Changing a minibinder against the acyltransferase YncA

The target was L-amino acid N-acyltransferase YncA from Actinomycetes, possibly one domain of the full protein: MTRDEMAGRCSHPARTVPGGEADGGSGGLPPAGGTAAPPGVAIRPMCEADADEVLAIYQAGLDTGDAGFETTAPGWEAFSRGKLPGLSHVAADTATGRVLGWVAASPVSSRCVYAGVVEHSVYVHPGRRTHGIGRALLTAFIAAGEDAGVWTIQAGIFPENTASLRLHEALGFRTVGVRERLGRHHGVWRDVVLMERRSTVAGR

The starting binder had 82 residues: MSLEELKSKIMDIKDEMKSLVEKAKEKNGASLDDEEFRELIREARRKMRFLANALANKHGGSGEAKELLKEVKDFMEYFDFY

A model of the two together, with the target as the first chain:
């Protein structure tokens, strides 16, 4: 059996709303989504009908150069196959139904002892990069994860993506360390900040 | 997730893994050394591990959940070679 390493899917930097989150991270554990979302935005489970908008937002984030190592978003089949069931959400405009952002997670290992450890990505539509959408998505994701027994969420974030770093800190993630020159992206070796949140309710 | 939702998602992954084996047989005449096939099976196994954890965490006291967890364990042992 060829050893398939976890490094190729290490947590990709997430693109979030620009910095300016003033509330801190205390709102990270609301009940159902929606209650933490900005006015006119609802957080709901992602579904197949969202595919084109999700992938377009993903591609727009990758095009910034600071969101992840991929250069091209995958097709929907590959995308959905790689994501954990029950943890994917979208932020939708309540008036138009348009997708404004998404969050989803992948497992970090096939070992049973790590079954509750996930890595996530969160992406916000470039025309909607206001504070609040990324926070709402990540807040809903954290709650859904704890409900499903996720005890640790990991994220790899390019140091240049300072808005994402601030968002994650505000929601209780801590910097574990900097992974130096972890991968090559458009010919340049990039550092990745590894951040992680340990649940206080799951995995007790 | 409810017990019914978890059961449905678990069955979806089982079907996915069975389908991958069938595809590998058609393409390679029952060869299992296709690296792409192995990566897809490993990915499905990771998803199954997550779902089993969620089932045990939320519904572990239920007799139905206990039976389902045993079914998953037996099924996954068949794929221990990947």
């Amino acid at each position: 059996m060829t050893r398939d390493e976890m490094a190729g899917r290490c947590s990709h930097p997430a693109r979030t709303v620009p910095g300016g989150e003033a509330d801190g991270g205390s709102g990270g554990l609301p009940p159902a989504g929606g209650t933490a979302a900005p006015p006119g935005v609802a957080i709901r489970p992602m579904c197949e009908a969202d595919a084109d908008e999700v992938l377009a937002i993903y591609q727009a984030g990758l095009d910034t150069g600071d969101a992840g190592f991929e250069t091209t978003a995958p097709g929907w089949e590959a995308f959905s196959r790689g994501k954990l069931p029950g943890l994917s959400h979208v932020a939708a405009d309540t008036a138009t139904g348009r997708v404004l952002g998404w969050v989803a997670a992948s497992p970090v290992s096939s070992r049973c002892v790590y079954a509750g450890v996930v890595e996530h990505s969160v992406y916000v539509h470039p025309g909607r990069r206001t504070h609040g959408i990324g926070r709402a998505l990540l807040t809903a994701f954290i709650a859904a994860g704890e409900d499903a027994g996720v005890w640790t969420i990991q994220a790899g974030i390019f140091p240049e993506n300072t808005a994402s770093l601030r968002l994650h800190e505000a929601l209780g993630f801590r910097t574990v360390g900097v992974r130096e020159r972890l991968g090559r992206h458009h010919g340049v070796w990039r550092d990745v900040v590894l951040m992680e949140r340990r649940s206080t309710v799951a995995g007790r | 997730m409810s017990l019914e939702e978890l059961k449905s998602k678990i069955m979806d992954i089982k079907d996915e893994m069975k389908s991958l084996v069938e595809k590998a047989k058609e393409k390679n005449g029952a060869s299992l050394d296709d690296e792409e096939f192995r990566e897809l099976i490993r990915e499905a196994r990771r998803k199954m591990r997550f779902l089993a954890n969620a089932l045990a965490n939320k519904h572990g006291g239920s007799g139905e959940a206990k039976e389902l967890l045993k079914e998953v364990k037996d099924f996954m042992e068949y794929f221990d070679f990947y």

All structures and effects described here were predicted, and none comes from a binding measurement.

The binder lay across the target mainly through its second helix. Binder Glu43 formed a salt bridge with target Arg81, and farther along, binder Lys58 formed one with target Asp147. Between them, binder Phe50 sat against target Leu84, Leu87 and Ala148, while binder Arg46, Arg49 and Asn53 met the stretch from target Pro107 to Ala115. Binder Lys9, on the first helix, reached target Pro85.

Candidate 1. The mutation p.Arg38Glu reversed a charge on the binder's second helix, where the arginine had no lasting contact with the target. The modelled interaction was about as strong as before, and the starting binder was kept. The glutamate found no partner either, although packing shifted a little around target Arg81 and Pro85.

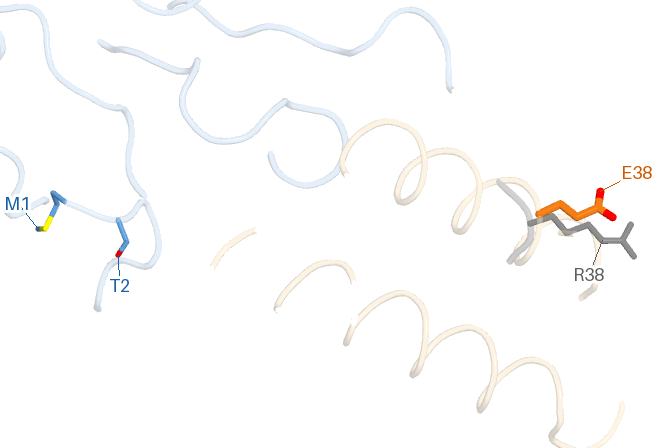
The p.Arg38Glu site with target Met1 and Thr2, showing the old side chain in gray, the new one in orange and target residues in blue. The close-ups each come from a single predicted structure, whose polar contacts are dashed; the text follows the consensus of the predictions, so the two can differ.

Candidate 2. At the binder's C-terminus, p.Tyr82Arg replaced a loop tyrosine that did not engage the target. The result was level with the start by the score. Arginine also stayed clear of the target, and a new hydrogen bond elsewhere, from binder Asn57 to the backbone of target Asp147, brought no evident benefit.

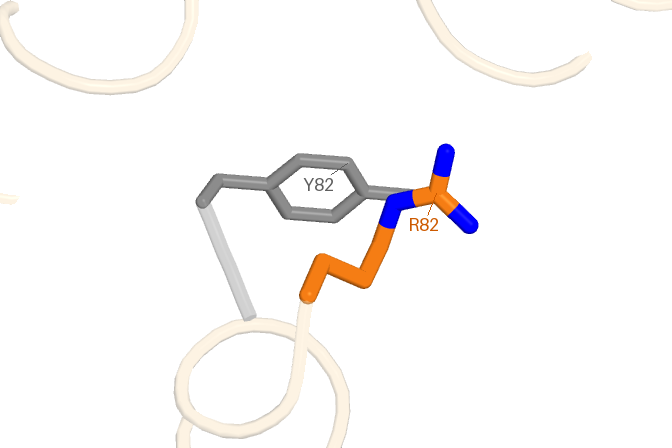
The p.Tyr82Arg site, with the old binder overlaid on the new pose and no target residue close enough to draw.

Candidate 3. With p.Glu39Asp, an acidic side chain on the second helix, free of steady target contacts, was shortened by one carbon. This was computed to be neutral. The aspartate kept the charge and likewise made no regular contact.

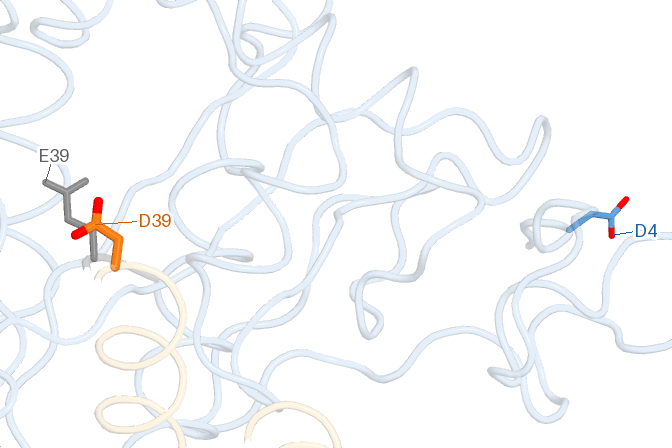
The p.Glu39Asp site with target Asp4.

Candidate 4. The unengaged terminal tyrosine gave way to a small, branched side chain in p.Tyr82Val. Predicted stability of the complex hardly moved. Like arginine, valine had no steady target partner here, suggesting that this position mattered little to the interface.

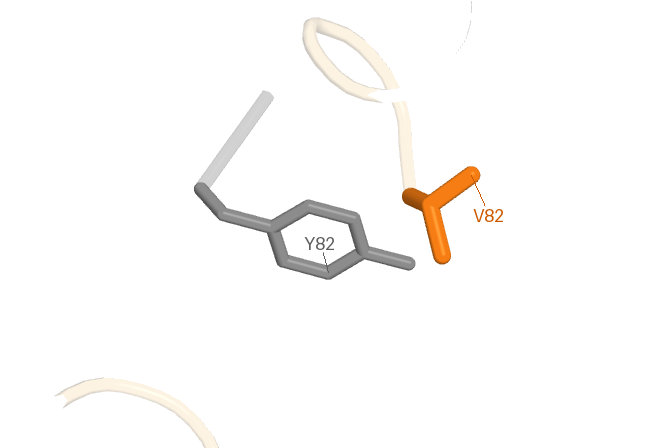
The p.Tyr82Val site, with the old binder superposed on the new pose and no target residue within drawing range.

Candidate 5. In p.Arg38Asn, the arginine outside the interface became a neutral amide. The score did not separate this design from the start. Asparagine made no lasting contact, so positive, negative and neutral residues had all fared alike at binder position 38.

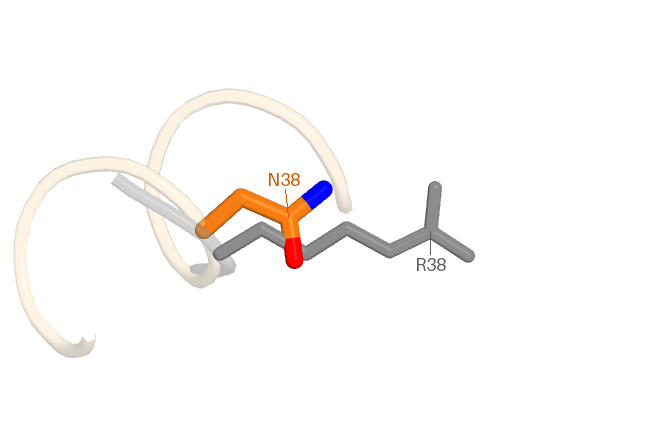
The p.Arg38Asn site, with the old binder laid over the new pose and no target residue near enough to show.

Candidate 6. The mutation p.Glu35Lys flipped the charge of a second-helix residue that had no stable hold on the target. It was computed to make little difference, and the lysine remained unpaired. The starting binder was still the best design so far.

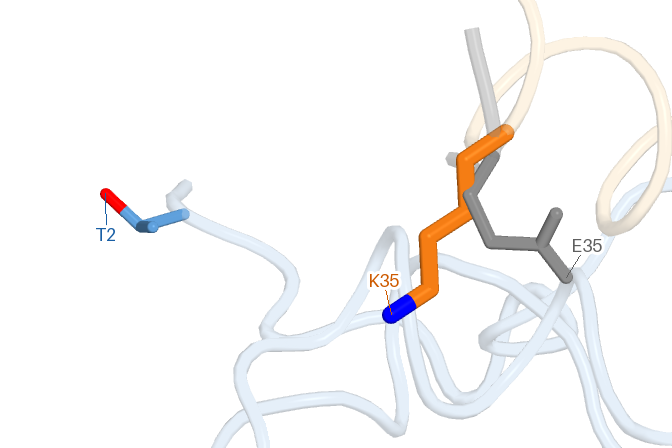
The p.Glu35Lys site with target Thr2.

Candidate 7. Farther along that helix, p.Asn57Tyr put an aromatic ring in place of an amide that rested on target Gly149. The modelled interaction got stronger, and this became the best design so far. Tyrosine kept the Gly149 contact and extended to target Asp147 and Ala202. Glycine leaves the backbone exposed, and a broad ring probably covered this surface better than the short asparagine could.

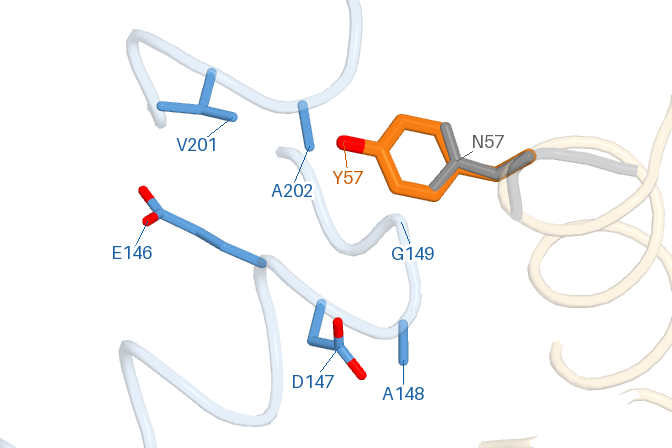
The p.Asn57Tyr site with target Glu146 to Gly149, Val201 and Ala202.

Candidate 8. On the first helix, p.Lys9Phe replaced a lysine that leaned against target Pro85. This was predicted to stabilize the complex greatly, and it was carried forward with Tyr57. Phenylalanine lay against both Pro85 and Gly86 of the target. Aromatic rings stack well on proline, so a rigid, nonpolar face likely suited this loop better than a flexible, charged chain. The gain came even though binder Met1 lost its packing on target Gly86 and binder Arg49 lost its hydrogen bond to the target Ser110 backbone.

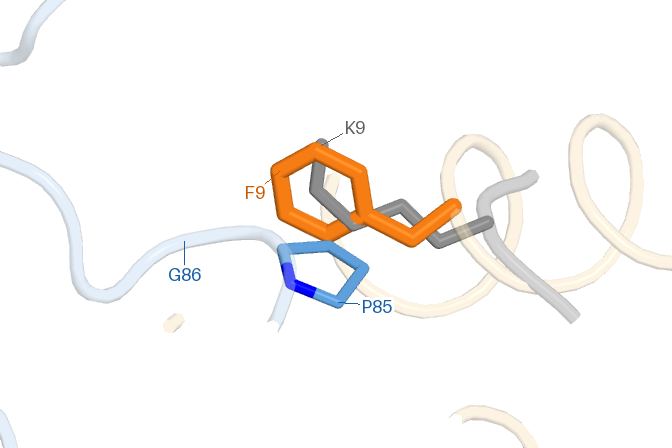
The p.Lys9Phe site with target Pro85 and Gly86.

Candidate 9. The mutation p.Arg49Tyr changed a second-helix arginine that, in the best design so far, touched target Cys112. It proved neither superior nor inferior by the score and was not kept. The ring met target Ser110 as well as Cys112, but the wider contact apparently offered no net advantage.

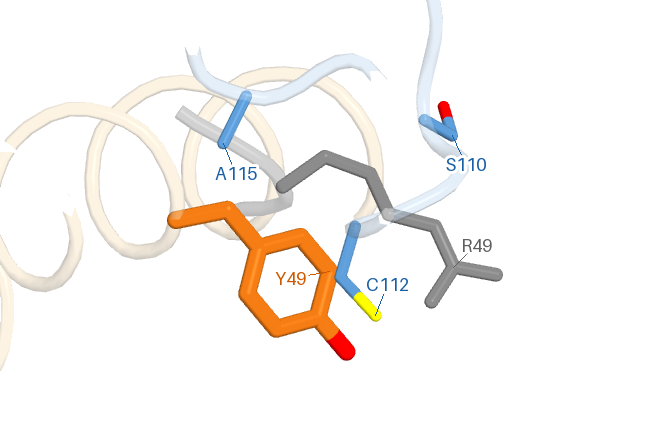
The p.Arg49Tyr site with target Ser110, Cys112 and Ala115.

Candidate 10. In p.Lys58Tyr, an aromatic residue replaced the binder lysine that formed a salt bridge with target Asp147. The change was computed to be highly unfavorable and was dropped. The complex could no longer be placed with confidence, so no new contacts could be assigned. Losing the charge pair was a plausible cause, though the bulk of the ring may also have contributed.

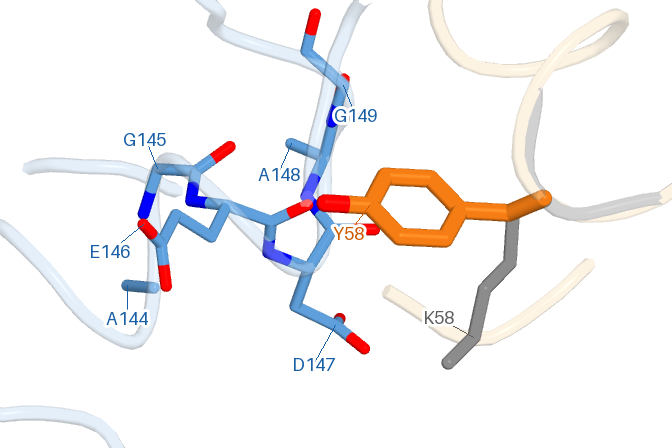
The p.Lys58Tyr site with target Ala144 to Gly149, the variant overlaid on the earlier design's pose.

Candidate 11. A second-helix arginine with no consistent target contact became hydrophobic in p.Arg45Ile. The modelled interaction stayed much the same, and the mutation was not retained. Isoleucine only grazed target Ser110, probably burying too little surface to matter. Binder Arg49 regained its hydrogen bond to that residue's backbone, without a clear gain.

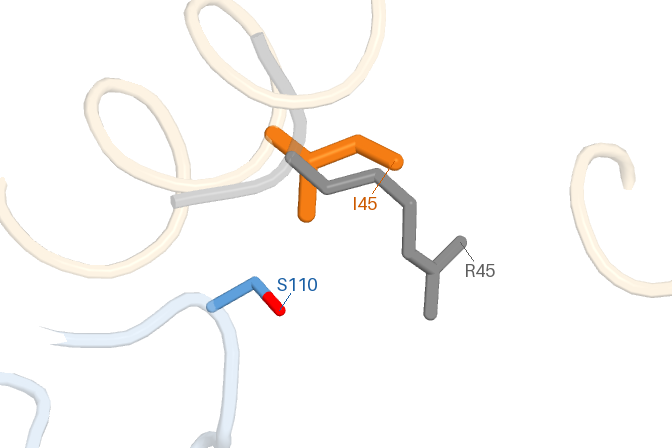
The p.Arg45Ile site with target Ser110.

Candidate 12. The mutation p.Arg46Gly removed a second-helix side chain that lay against target Pro107, Ser109 and Ser110. The design was superior by the score, and Gly46 joined Phe9 and Tyr57 in the best design so far. Glycine only brushed those target residues, but its neighbors rearranged. Binder Glu43 reached target Gly82, binder Arg45 reached target Ser110, and binder Lys47 traded target Pro85 for Leu84. Glycine usually costs helix stability, so one possible explanation was that the bulky arginine had kept the helix from settling against the target.

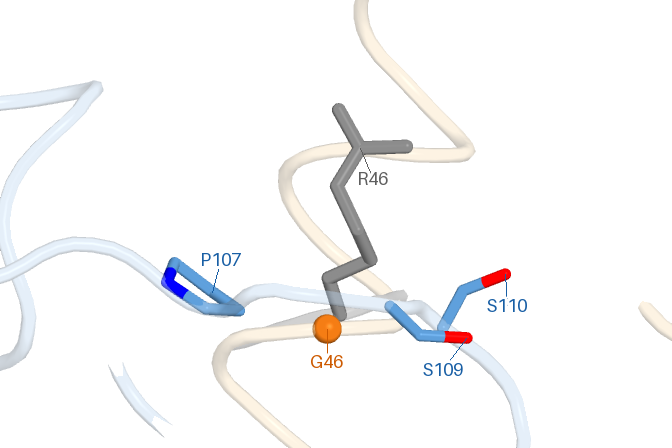
The p.Arg46Gly site with target Pro107, Ser109 and Ser110.

Candidate 13. With p.Asn53Ile, a nonpolar residue replaced the second-helix asparagine that touched target Ala115 and hydrogen-bonded to the backbone of target Gly149. This was predicted to destabilize the complex and was set aside. Isoleucine packed against both residues, but its side chain cannot form a hydrogen bond. The extra packing seemingly did not make up for that loss.

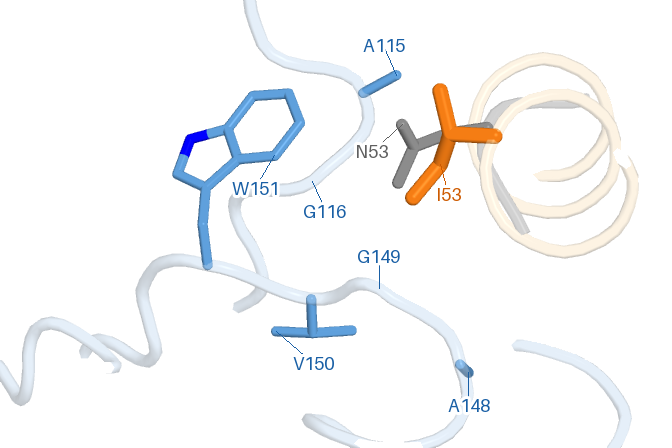
The p.Asn53Ile site with target Ala115, Gly116 and Ala148 to Trp151.

Candidate 14. On the first helix, p.Glu5Thr swapped a glutamate that made no steady target contact for a smaller, uncharged residue. The computed effect was negligible, and the best design so far stood. Threonine was just as uninvolved in the interface.

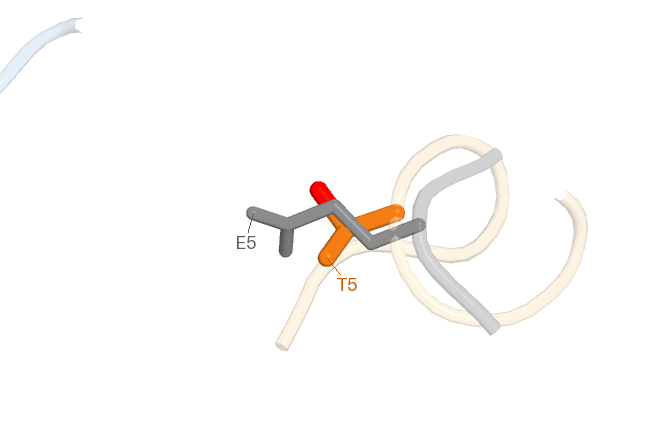
The p.Glu5Thr site, with no target residue close enough to appear.

Candidate 15. The mutation p.Asn53Arg placed a long, positive side chain where asparagine had met target Ala115 and bonded to the Gly149 backbone. The modelled interaction got weaker, so asparagine stayed. Arginine contacted target Ala115 and Trp151 but lost the Gly149 bond, and binder Arg49 slipped off Ala115. Arginine is a capable hydrogen-bond donor, but it was probably too long to take the amide's place.

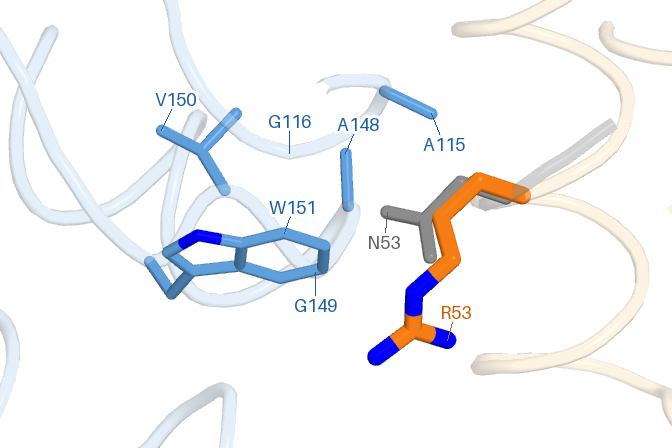
The p.Asn53Arg site with target Ala115, Gly116 and Ala148 to Trp151.

Candidate 16. Next, p.Arg49Tyr was tried in the binder carrying Gly46, where the arginine touched target Cys112 and Ala115 and hydrogen-bonded to the Ser110 backbone. It was computed to be roughly neutral and was not adopted. Tyrosine lay along target Ser110, Arg111 and Cys112, while binder Arg45 lost touch with Ser110. The new packing may simply have balanced the contacts given up.

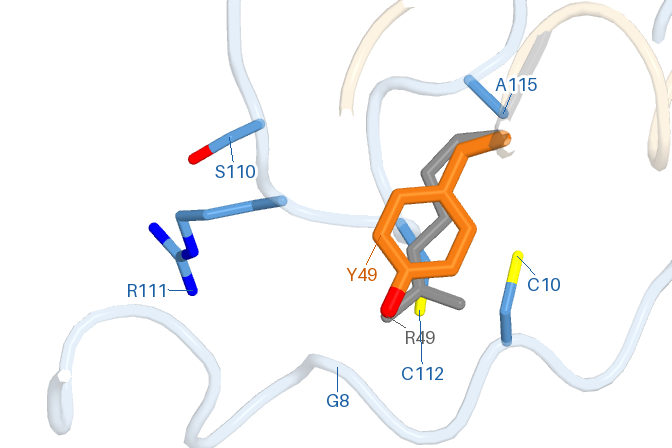
The p.Arg49Tyr site with target Gly8, Cys10, Ser110 to Cys112 and Ala115, the old binder overlaid on the new pose.

Candidate 17. In p.Asn53Asp, the amide that touched target Ala115 and bonded to the Gly149 backbone became a carboxylate of nearly the same shape. The design was far inferior by the score and was discarded. The binder shifted on the target, and aspartate kept only the Ala115 contact. All three replacements for Asn53 had lost the Gly149 bond, pointing to a need for a short hydrogen-bond donor. Aspartate may have paid an additional price for bringing an unpaired charge into the interface.

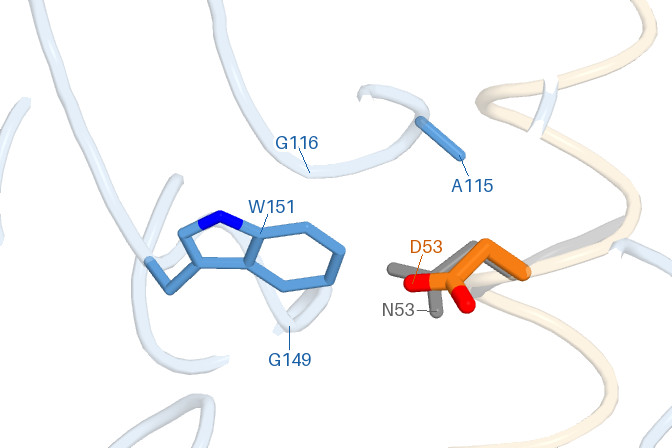
The p.Asn53Asp site with target Ala115, Gly116, Gly149 and Trp151, the old binder superposed on the new pose.

The best design overall was candidate 12, carrying p.Lys9Phe/p.Arg46Gly/p.Asn57Tyr. It was far superior to the start by the score, and its interface was predicted with confidence. Its sequence was: MSLEELKSFIMDIKDEMKSLVEKAKEKNGASLDDEEFRELIREARGKMRFLANALAYKHGGSGEAKELLKEVKDFMEYFDFY

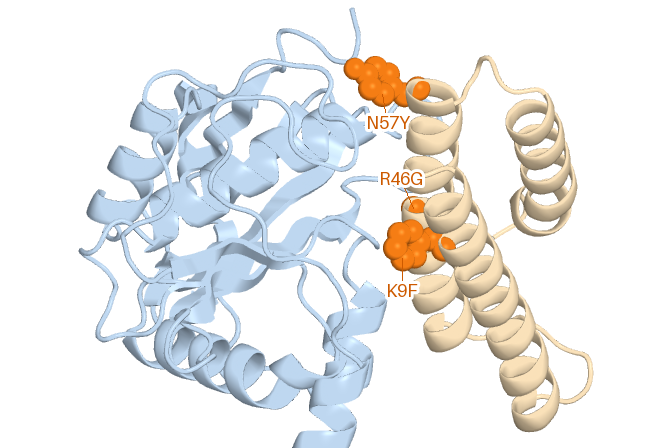
The final complex, with the target in pale blue, the binder in pale orange and the side chains that differ from the start as orange spheres.

For this target, the predictions favored aromatic rings over exposed loop surfaces: phenylalanine at binder position 9 against target Pro85 and Gly86, and tyrosine at 57 against target Asp147, Gly149 and Ala202. They favored a short amide at binder position 53 for the target Gly149 backbone, and lysine at 58 for target Asp147. At binder position 46, facing target Pro107, Ser109 and Ser110, they preferred glycine to arginine, though no other small residue was tested.

Binder Phe50, on the hydrophobic patch of target Leu84, Leu87, Ala148 and Val150, and binder Glu43, paired with target Arg81, also carried the modelled interface but were never varied. Binder position 49 accepted arginine or tyrosine, and changes at 5, 35, 38, 39, 45 and 82 made little difference. The predictions argued against tyrosine at binder position 58, and against giving up the hydrogen bond at 53 for a nonpolar, long or, above all, acidic side chain.